Side-chain replacements in a nanobody against peptide deformylase

The target, peptide deformylase from Chlamydiota: MQATLRYYGDPILRKICRPVTVITNEIRQLTQSMIALMDKHDGVGLAAPQVGHDIRLFVLRNYIDLENDQWKLSEPRVYINPKLSFPRKKQVEEEEGCLSIPKLLYKIVRADFVVIEALDLNGNPFTEKMDGYNARVRMHENDHLNGVLFIDHLDVKTRREIKPLLKEIKKKYHLNKDIAAVKRLSLGRRS

The starting nanobody, numbered sequentially along its chain: QVQLVESGGGLVQAGGSLRLSCAASGIDLINLQVAWYRQDPGKQRALVARIPIFKSPTYDDSVKGRFTISRDNAKNTVHLQMNSLKPEDTAVYYCNAYRLRTGENYWGQGTQVTVSS

The two are predicted to dock like this:
Amino acid sequence: MQATLRYYGDPILRKICRPVTVITNEIRQLTQSMIALMDKHDGVGLAAPQVGHDIRLFVLRNYIDLENDQWKLSEPRVYINPKLSFPRKKQVEEEEGCLSIPKLLYKIVRADFVVIEALDLNGNPFTEKMDGYNARVRMHENDHLNGVLFIDHLDVKTRREIKPLLKEIKKKYHLNKDIAAVKRLSLGRRS
Amino acid sequence: QVQLVESGGGLVQAGGSLRLSCAASGIDLINLQVAWYRQDPGKQRALVARIPIFKSPTYDDSVKGRFTISRDNAKNTVHLQMNSLKPEDTAVYYCNAYRLRTGENYWGQGTQVTVSS
Repeated sequence: MQATLRYYGDPILRKICRPVTVITNEIRQLTQSMIALMDKHDGVGLAAPQVGHDIRLFVLRNYIDLENDQWKLSEPRVYINPKLSFPRKKQVEEEEGCLSIPKLLYKIVRADFVVIEALDLNGNPFTEKMDGYNARVRMHENDHLNGVLFIDHLDVKTRREIKPLLKEIKKKYHLNKDIAAVKRLSLGRRS
Repeated sequence: QVQLVESGGGLVQAGGSLRLSCAASGIDLINLQVAWYRQDPGKQRALVARIPIFKSPTYDDSVKGRFTISRDNAKNTVHLQMNSLKPEDTAVYYCNAYRLRTGENYWGQGTQVTVSS
């Protein structure tokens, strides 16, 4: 099963994704491909629309805090049909980047704490409470499932400033193009 | 091939400034932790400044307020702006990139900074 990274300008990145109703072997295979693709690009999270599938699924690795302001990454985790809630109002500003918008990092204001409910690959429900960067990654990946990109959180002045970079990304990566990879991903969305 | 190449070192009088640059090829620095280290003759490499993934830069106490680390993601470069230089800043300076998932470190060849009194 192939997963090919989609870049800014691809319409799939603006879709509101559909729930997963059946966890098929194709979905398990897609998950493995997404983790491999995320790792290849040194990412910490990846959502299904970023690989051409409009389903409510993302993968991530947690940051594990080390001494001296360093991090390591956990084993990968899978989130199916996630629902987020925000019981605390504190917000923080931290840098975000996106594998689908190369070379761009900007500071984004988000909640510092999230409760997330989801299914794992076995269909078992679970709940997590997360703070800090691990909360931020979950909010970032969940935005993808709603057609929201991290640059949507920027003010008007900053959005104007990044327009040339966004045009370059469209030019460089928009090949019209990965129809074969999309066709090979049989994620139940083919009717 | 991953390659880090430093530039911008040289001889400067005390009180002067230098800007070190590190250009990366074969790897994208945006997803990595980047740092500058220094090595004094006969000593081990020591951290000067670091940009952790998605965190504010950190600095050795001896350079706080004088040095600034920054990254230019469009050019795939990292920089060290060195102001108010002192003779004790004389060292070979190394660019470092660190990949969180594997623990791999990448190093440049180093650039000499010499500060005369």

All structures and binding outcomes described here were predicted by computation, not measured in an assay.

Step 1. The Tyr98Ile, Gly103Arg variant was assessed, and its predicted binding was stronger than the starting design's. In CDR3, Ile98 packed against target Trp71, which the tyrosine had only grazed. Gly103 had made no steady contact, whereas Arg103 lay against the same tryptophan and hydrogen-bonded to its backbone. The pose also shifted, and neither replacement could be credited alone. This variant became the parent.

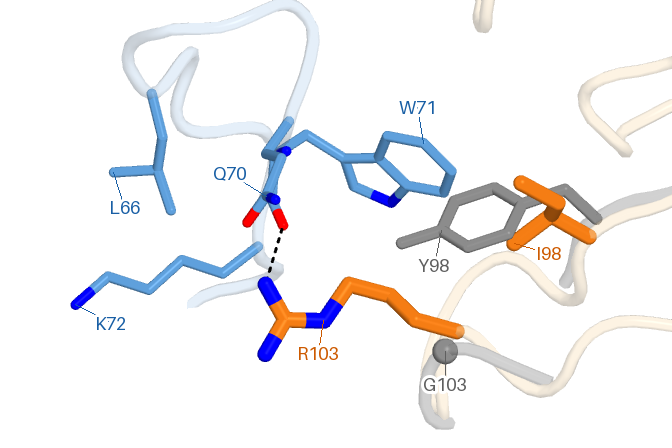
Tyr98Ile and Gly103Arg near target Leu66, Gln70, Trp71 and Lys72, with old side chains gray, new ones orange and target residues blue. Throughout, dashed lines are the polar contacts of just the one model drawn; only those that persist from model to model count as bonds in the text.

Step 2. After Ile30Trp in CDR1, the predicted affinity was higher. Isoleucine had touched Lys103 and Leu105 in a target loop; tryptophan kept both and reached Pro102, probably because its broad ring covered more nonpolar surface. Binder Asn31 also regained a hydrogen bond to the backbone of target His41. Trp30 was carried forward.

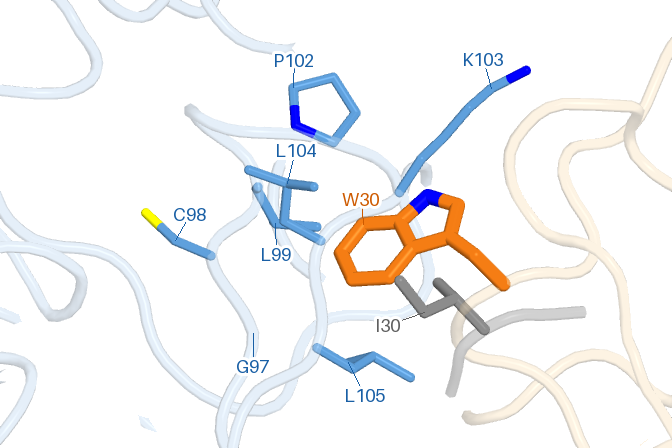
Ile30Trp beside target Pro102, Lys103 and Leu105.

Step 3. Binding after Gln33Glu, Pro52Asn and Thr58Lys was predicted to be stronger. Glu33 in CDR1 kept the packing against target Trp71 and added a hydrogen bond, as a carboxylate can with an indole NH. In CDR2, position 52 lost contact with target Asp69, while position 58 exchanged a hydrogen bond to that aspartate for packing. All three passed into the new parent, their separate contributions unresolved.

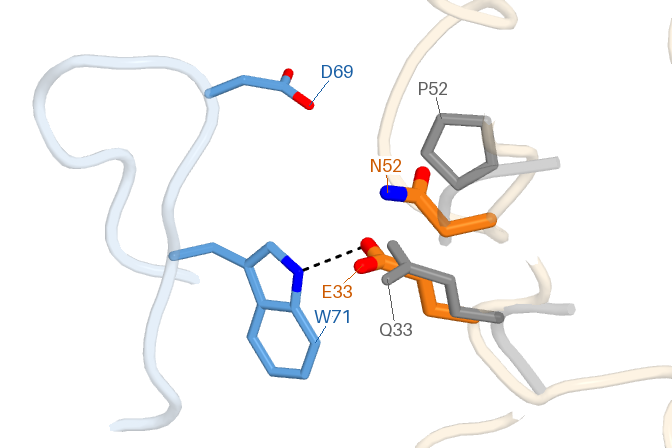
Gln33Glu and Pro52Asn near target Asp69 and Trp71.

Step 4. The Trp30Tyr, Asn52Tyr, Arg103Trp variant was predicted to bind far worse. The parent's Trp30 covered target Leu99, Pro102, Lys103 and Leu105; Tyr30 instead met Gly97 and the backbone of Cys98. Tyr52 gained contacts with target Tyr63 and Trp71, but binder positions 33 and 103 lost their hydrogen bonds to Trp71. The new contacts apparently could not compensate, and the parent was kept.

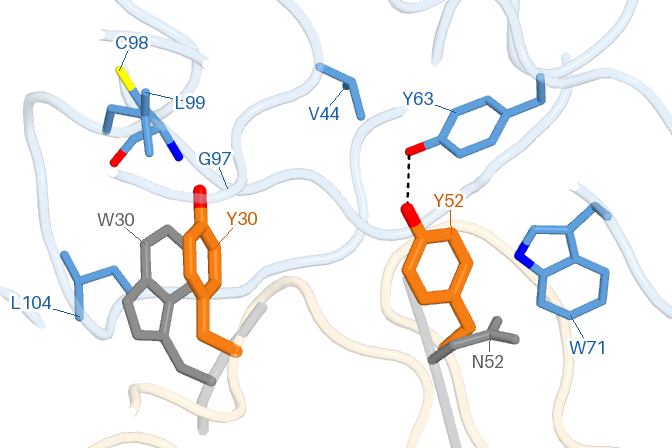
Trp30Tyr and Asn52Tyr with target Tyr63, Trp71, Gly97 and Cys98.

Step 5. All told, the Leu32Asp, Lys58His, Leu100Glu variant was predicted to bind far more weakly and was dropped. In the parent, both leucines rested against target Asp42, and Lys58 against target Asp69. Two new carboxylates near Asp42 may have been repelled, but the variant could not be placed reliably, so no contacts supported this inference.

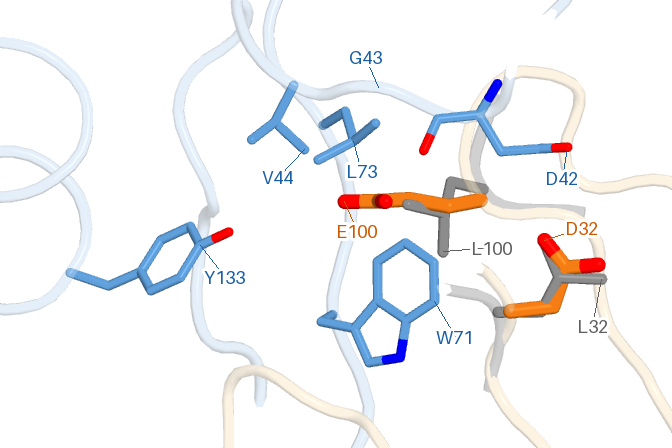
Leu100Glu and Leu32Asp, laid onto the parent's pose, near target Asp42, Gly43 and Trp71.

Step 6. The Asp28Pro, Arg103Gln variant was examined, and its predicted binding was weaker than the parent's. Position 28 hardly reached the target in either form, but the shorter Gln103 lacked arginine's hydrogen bond to the backbone of target Trp71. The pose shifted, and binder Trp30 left target Pro102 and Lys103. Neither replacement was retained.

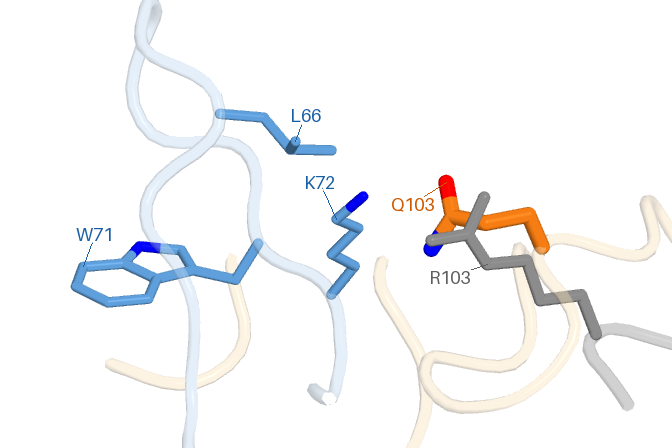
Arg103Gln beside target Leu66, Trp71 and Lys72.

Step 7. After Trp30Ile and Lys55Gly, the computed affinity was much lower. Ile30 held target Lys103 and Leu105 but missed Leu99 and Pro102. Glycine, having no side chain, gave up the packing of CDR2 Lys55 against target Tyr63 and its salt bridge to Asp65. Either loss could have mattered, and the parent stood.

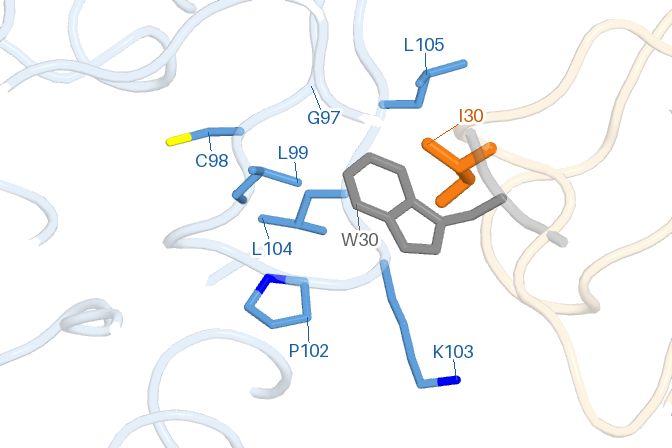
Trp30Ile with target Leu99, Pro102, Lys103 and Leu105.

Step 8. Predicted binding after Asn52Asp was weaker. Both residues merely brushed target Trp71, so direct contacts did not explain the result. The added charge may have disturbed its neighbors: the salt bridge to target Asp69 passed from binder Arg50 to Lys58, and binder Arg103 lost its hydrogen bond to Trp71. Asn52 stayed.

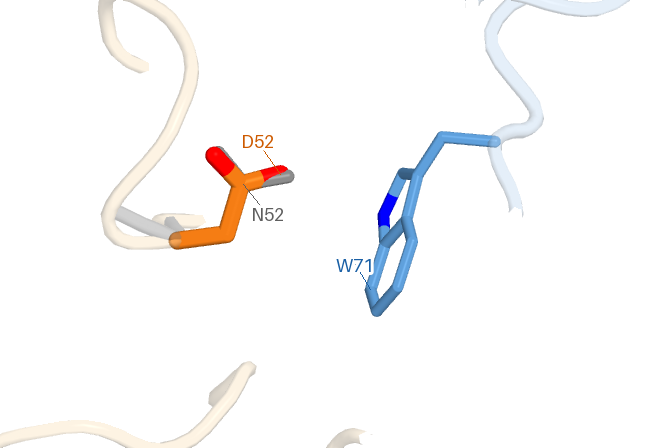
Asn52Asp beside target Trp71.

Step 9. The Leu32His, Phe54Tyr, Leu100Met variant was expected to bind worse and was set aside. Phe54 in CDR2 had nestled among target Val44, Tyr63, Trp71, Leu73 and Tyr133. Tyr54 kept only the tyrosines, perhaps because its hydroxyl suited this largely nonpolar patch poorly. However, His32 and Met100 also largely withdrew from target Asp42, so no single cause was isolated.

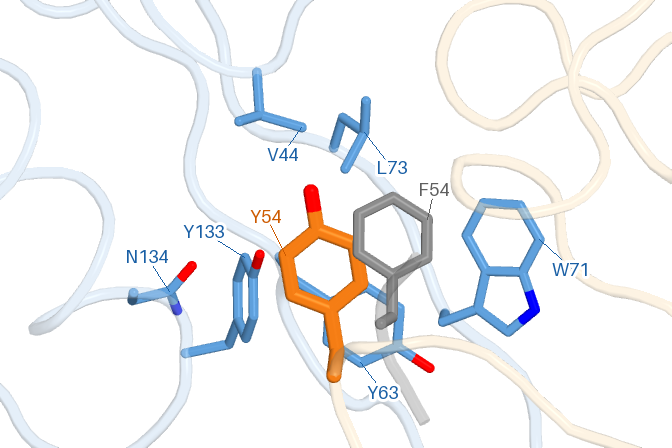
Phe54Tyr among target Val44, Tyr63, Trp71, Leu73 and Tyr133.

Step 10. Taken together, Leu32Pro, Phe54Leu and Arg99Phe made predicted binding far weaker, and none was kept. They put a rigid proline where leucine had touched target Asp42, removed the ring from the nonpolar patch, and erased the charge that paired binder Arg99 with Asp42. Without a dependable model of the complex, these remained only possible causes.

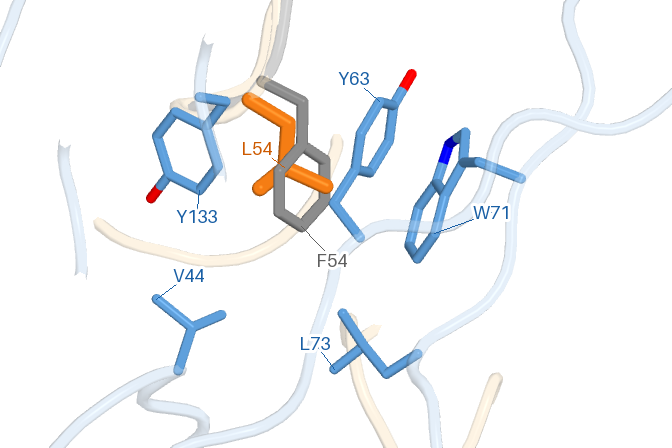
Phe54Leu with target Val44, Tyr63, Trp71, Leu73 and Tyr133.

Step 11. Asn52Tyr was assessed alone, and its predicted binding was weaker than the parent's. Asparagine had scarcely touched target Trp71, and the larger ring only skimmed it and Asp69. As with Asn52Asp, binder Lys58 took over Arg50's salt bridge to Asp69, suggesting an indirect cost. The parent was unchanged.

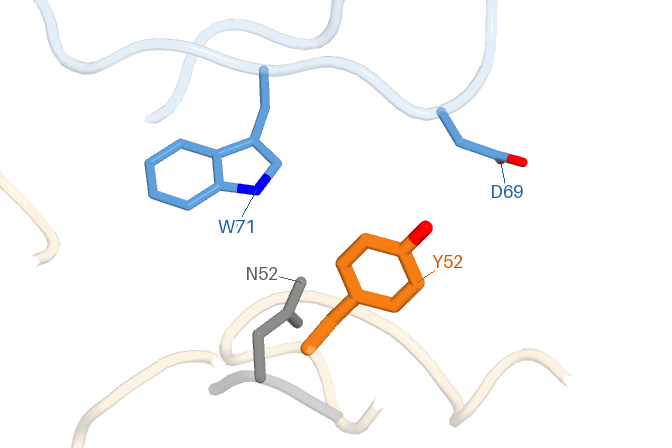
Asn52Tyr near target Asp69 and Trp71.

Step 12. After Glu33Gly, Asn52Pro and Arg101Asp, the modelled affinity was much lower. Gly33 lost both the hydrogen bond and the packing with target Trp71, and Pro52 made no lasting contact. In CDR3, Arg101 had lain near the positive target Arg61, but Asp101 lay near the negative target Asp39, probably trading one repulsion for another. The variant was discarded.

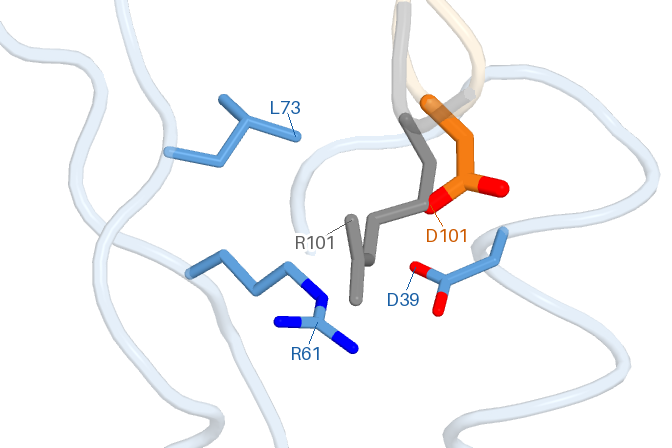
Arg101Asp with target Asp39, Arg61 and Leu73.

Step 13. Binding after Trp30Ile and Arg103Leu was computed to be far weaker. Of tryptophan's target partners, Ile30 kept only Leu105. Leu103 touched target Trp71, but its nonpolar side chain could not replace arginine's hydrogen bond. Binder Asn31 and Leu32 also lost their hold on the target's His41–Asp42 segment, suggesting a wider loosening of CDR1. The parent remained.

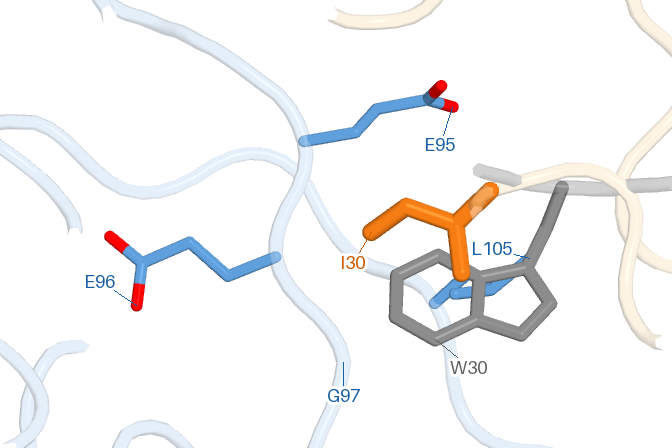
Trp30Ile near target Glu95, Gly97 and Leu105, with the parent laid onto the variant's pose.

Step 14. The Lys55Asn variant was predicted to bind worse. Lysine had lain along target Tyr63 and paired with Asp65; the shorter, neutral asparagine instead hydrogen-bonded to target Glu95 and touched Leu105. Binder Arg50 lost its salt bridge too, and Phe54 slipped off target Val44. Lysine's length and charge seemed to help seat CDR2, and it was retained.

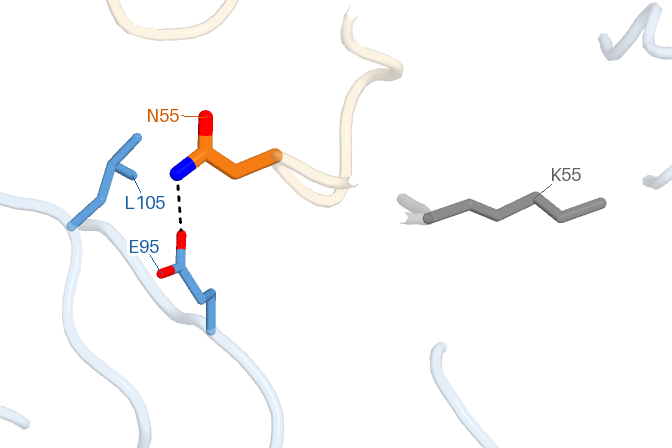
Lys55Asn near target Glu95 and Leu105, with the parent laid onto the variant's pose.

Step 15. Overall, the variant with Trp30Ile alone was predicted to bind far more weakly and was not adopted. Ile30 touched target Gly97 and Leu105 but lost Leu99, Pro102 and Lys103, while binder Asn31 and Leu32 lost contacts with target Asp42. This replacement could therefore account for much of the decline in steps 7 and 13.

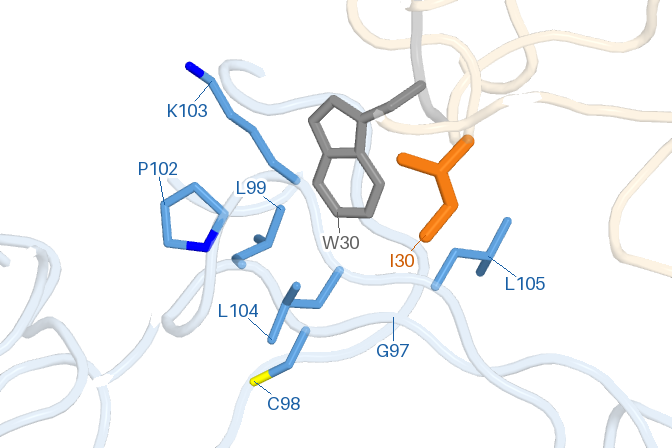
Trp30Ile beside target Gly97, Leu99, Pro102, Lys103 and Leu105.

Step 16. The Trp30Ser, Leu32His variant was evaluated, and its predicted binding was far weaker than the parent's. Neither polar residue made steady contact where tryptophan had covered the target's Leu99–Leu105 loop and leucine had met Asp42. Binder Asn31 and Leu100 also lost hydrogen bonds, which the missing packing may have supported. The parent was kept.

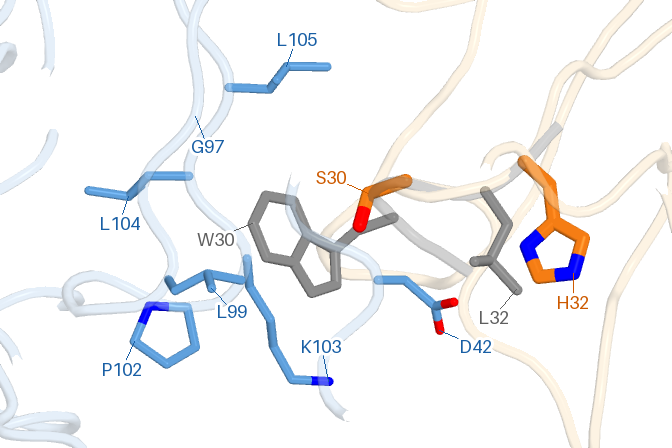
Trp30Ser and Leu32His with target Asp42, Leu99, Pro102 and Leu105.

Step 17. After Trp30Leu, the predicted affinity was much lower. Leucine reached only target Leu105, and binder Asn31 lost its hydrogen bond to the backbone of target His41. Hydrophobicity alone thus appeared insufficient without the breadth of the indole ring, and Trp30 stayed.

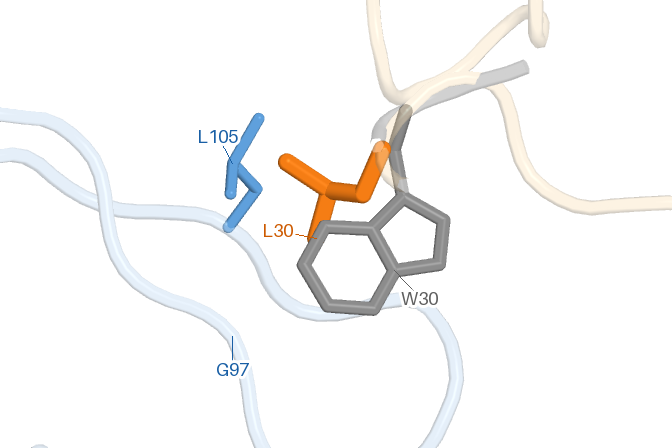
Trp30Leu near target Gly97 and Leu105, with the parent laid onto the variant's pose.

The best design was the parent formed in step 3, carrying Ile30Trp, Gln33Glu, Pro52Asn, Thr58Lys, Tyr98Ile and Gly103Arg. It was predicted to bind far better than the starting nanobody, with a confidently modelled interface.

Its sequence: QVQLVESGGGLVQAGGSLRLSCAASGIDLWNLEVAWYRQDPGKQRALVARINIFKSPKYDDSVKGRFTISRDNAKNTVHLQMNSLKPEDTAVYYCNAIRLRTRENYWGQGTQVTVSS

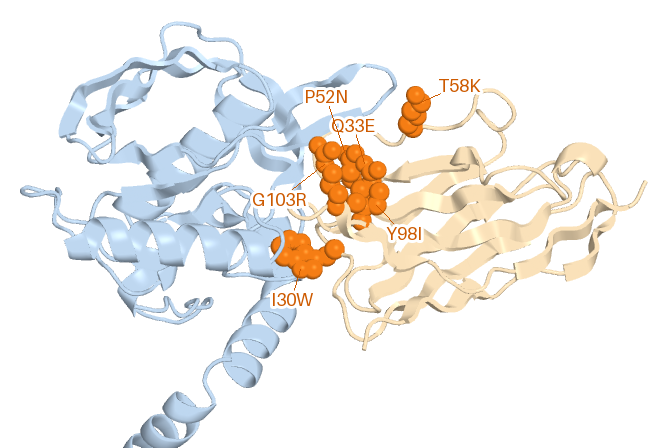
The whole final complex, with the target pale blue, the binder pale orange and side chains differing from the start as orange spheres.

The predictions most clearly favored tryptophan at binder position 30, spread across target Leu99, Pro102, Lys103 and Leu105. They also favored designs with Phe54 in the nonpolar patch around target Tyr63 and Tyr133, and with Glu33 and Arg103 hydrogen-bonding to target Trp71, although those positions were changed only alongside others. Long, positive side chains suited the target's aspartates: binder Lys55 paired with Asp65, Arg50 with Asp69 and Arg99 with Asp42. Binder Asn31 bonded to the backbone of target His41 and Asp42, while binder Leu32 and Leu100 packed against that aspartate.

The predictions disfavored smaller residues at binder position 30, aspartate or tyrosine in place of Asn52, and the loss of Lys55. Less certainly, they argued against placing acids near target Asp42 or surrendering the hydrogen bonds to target Trp71.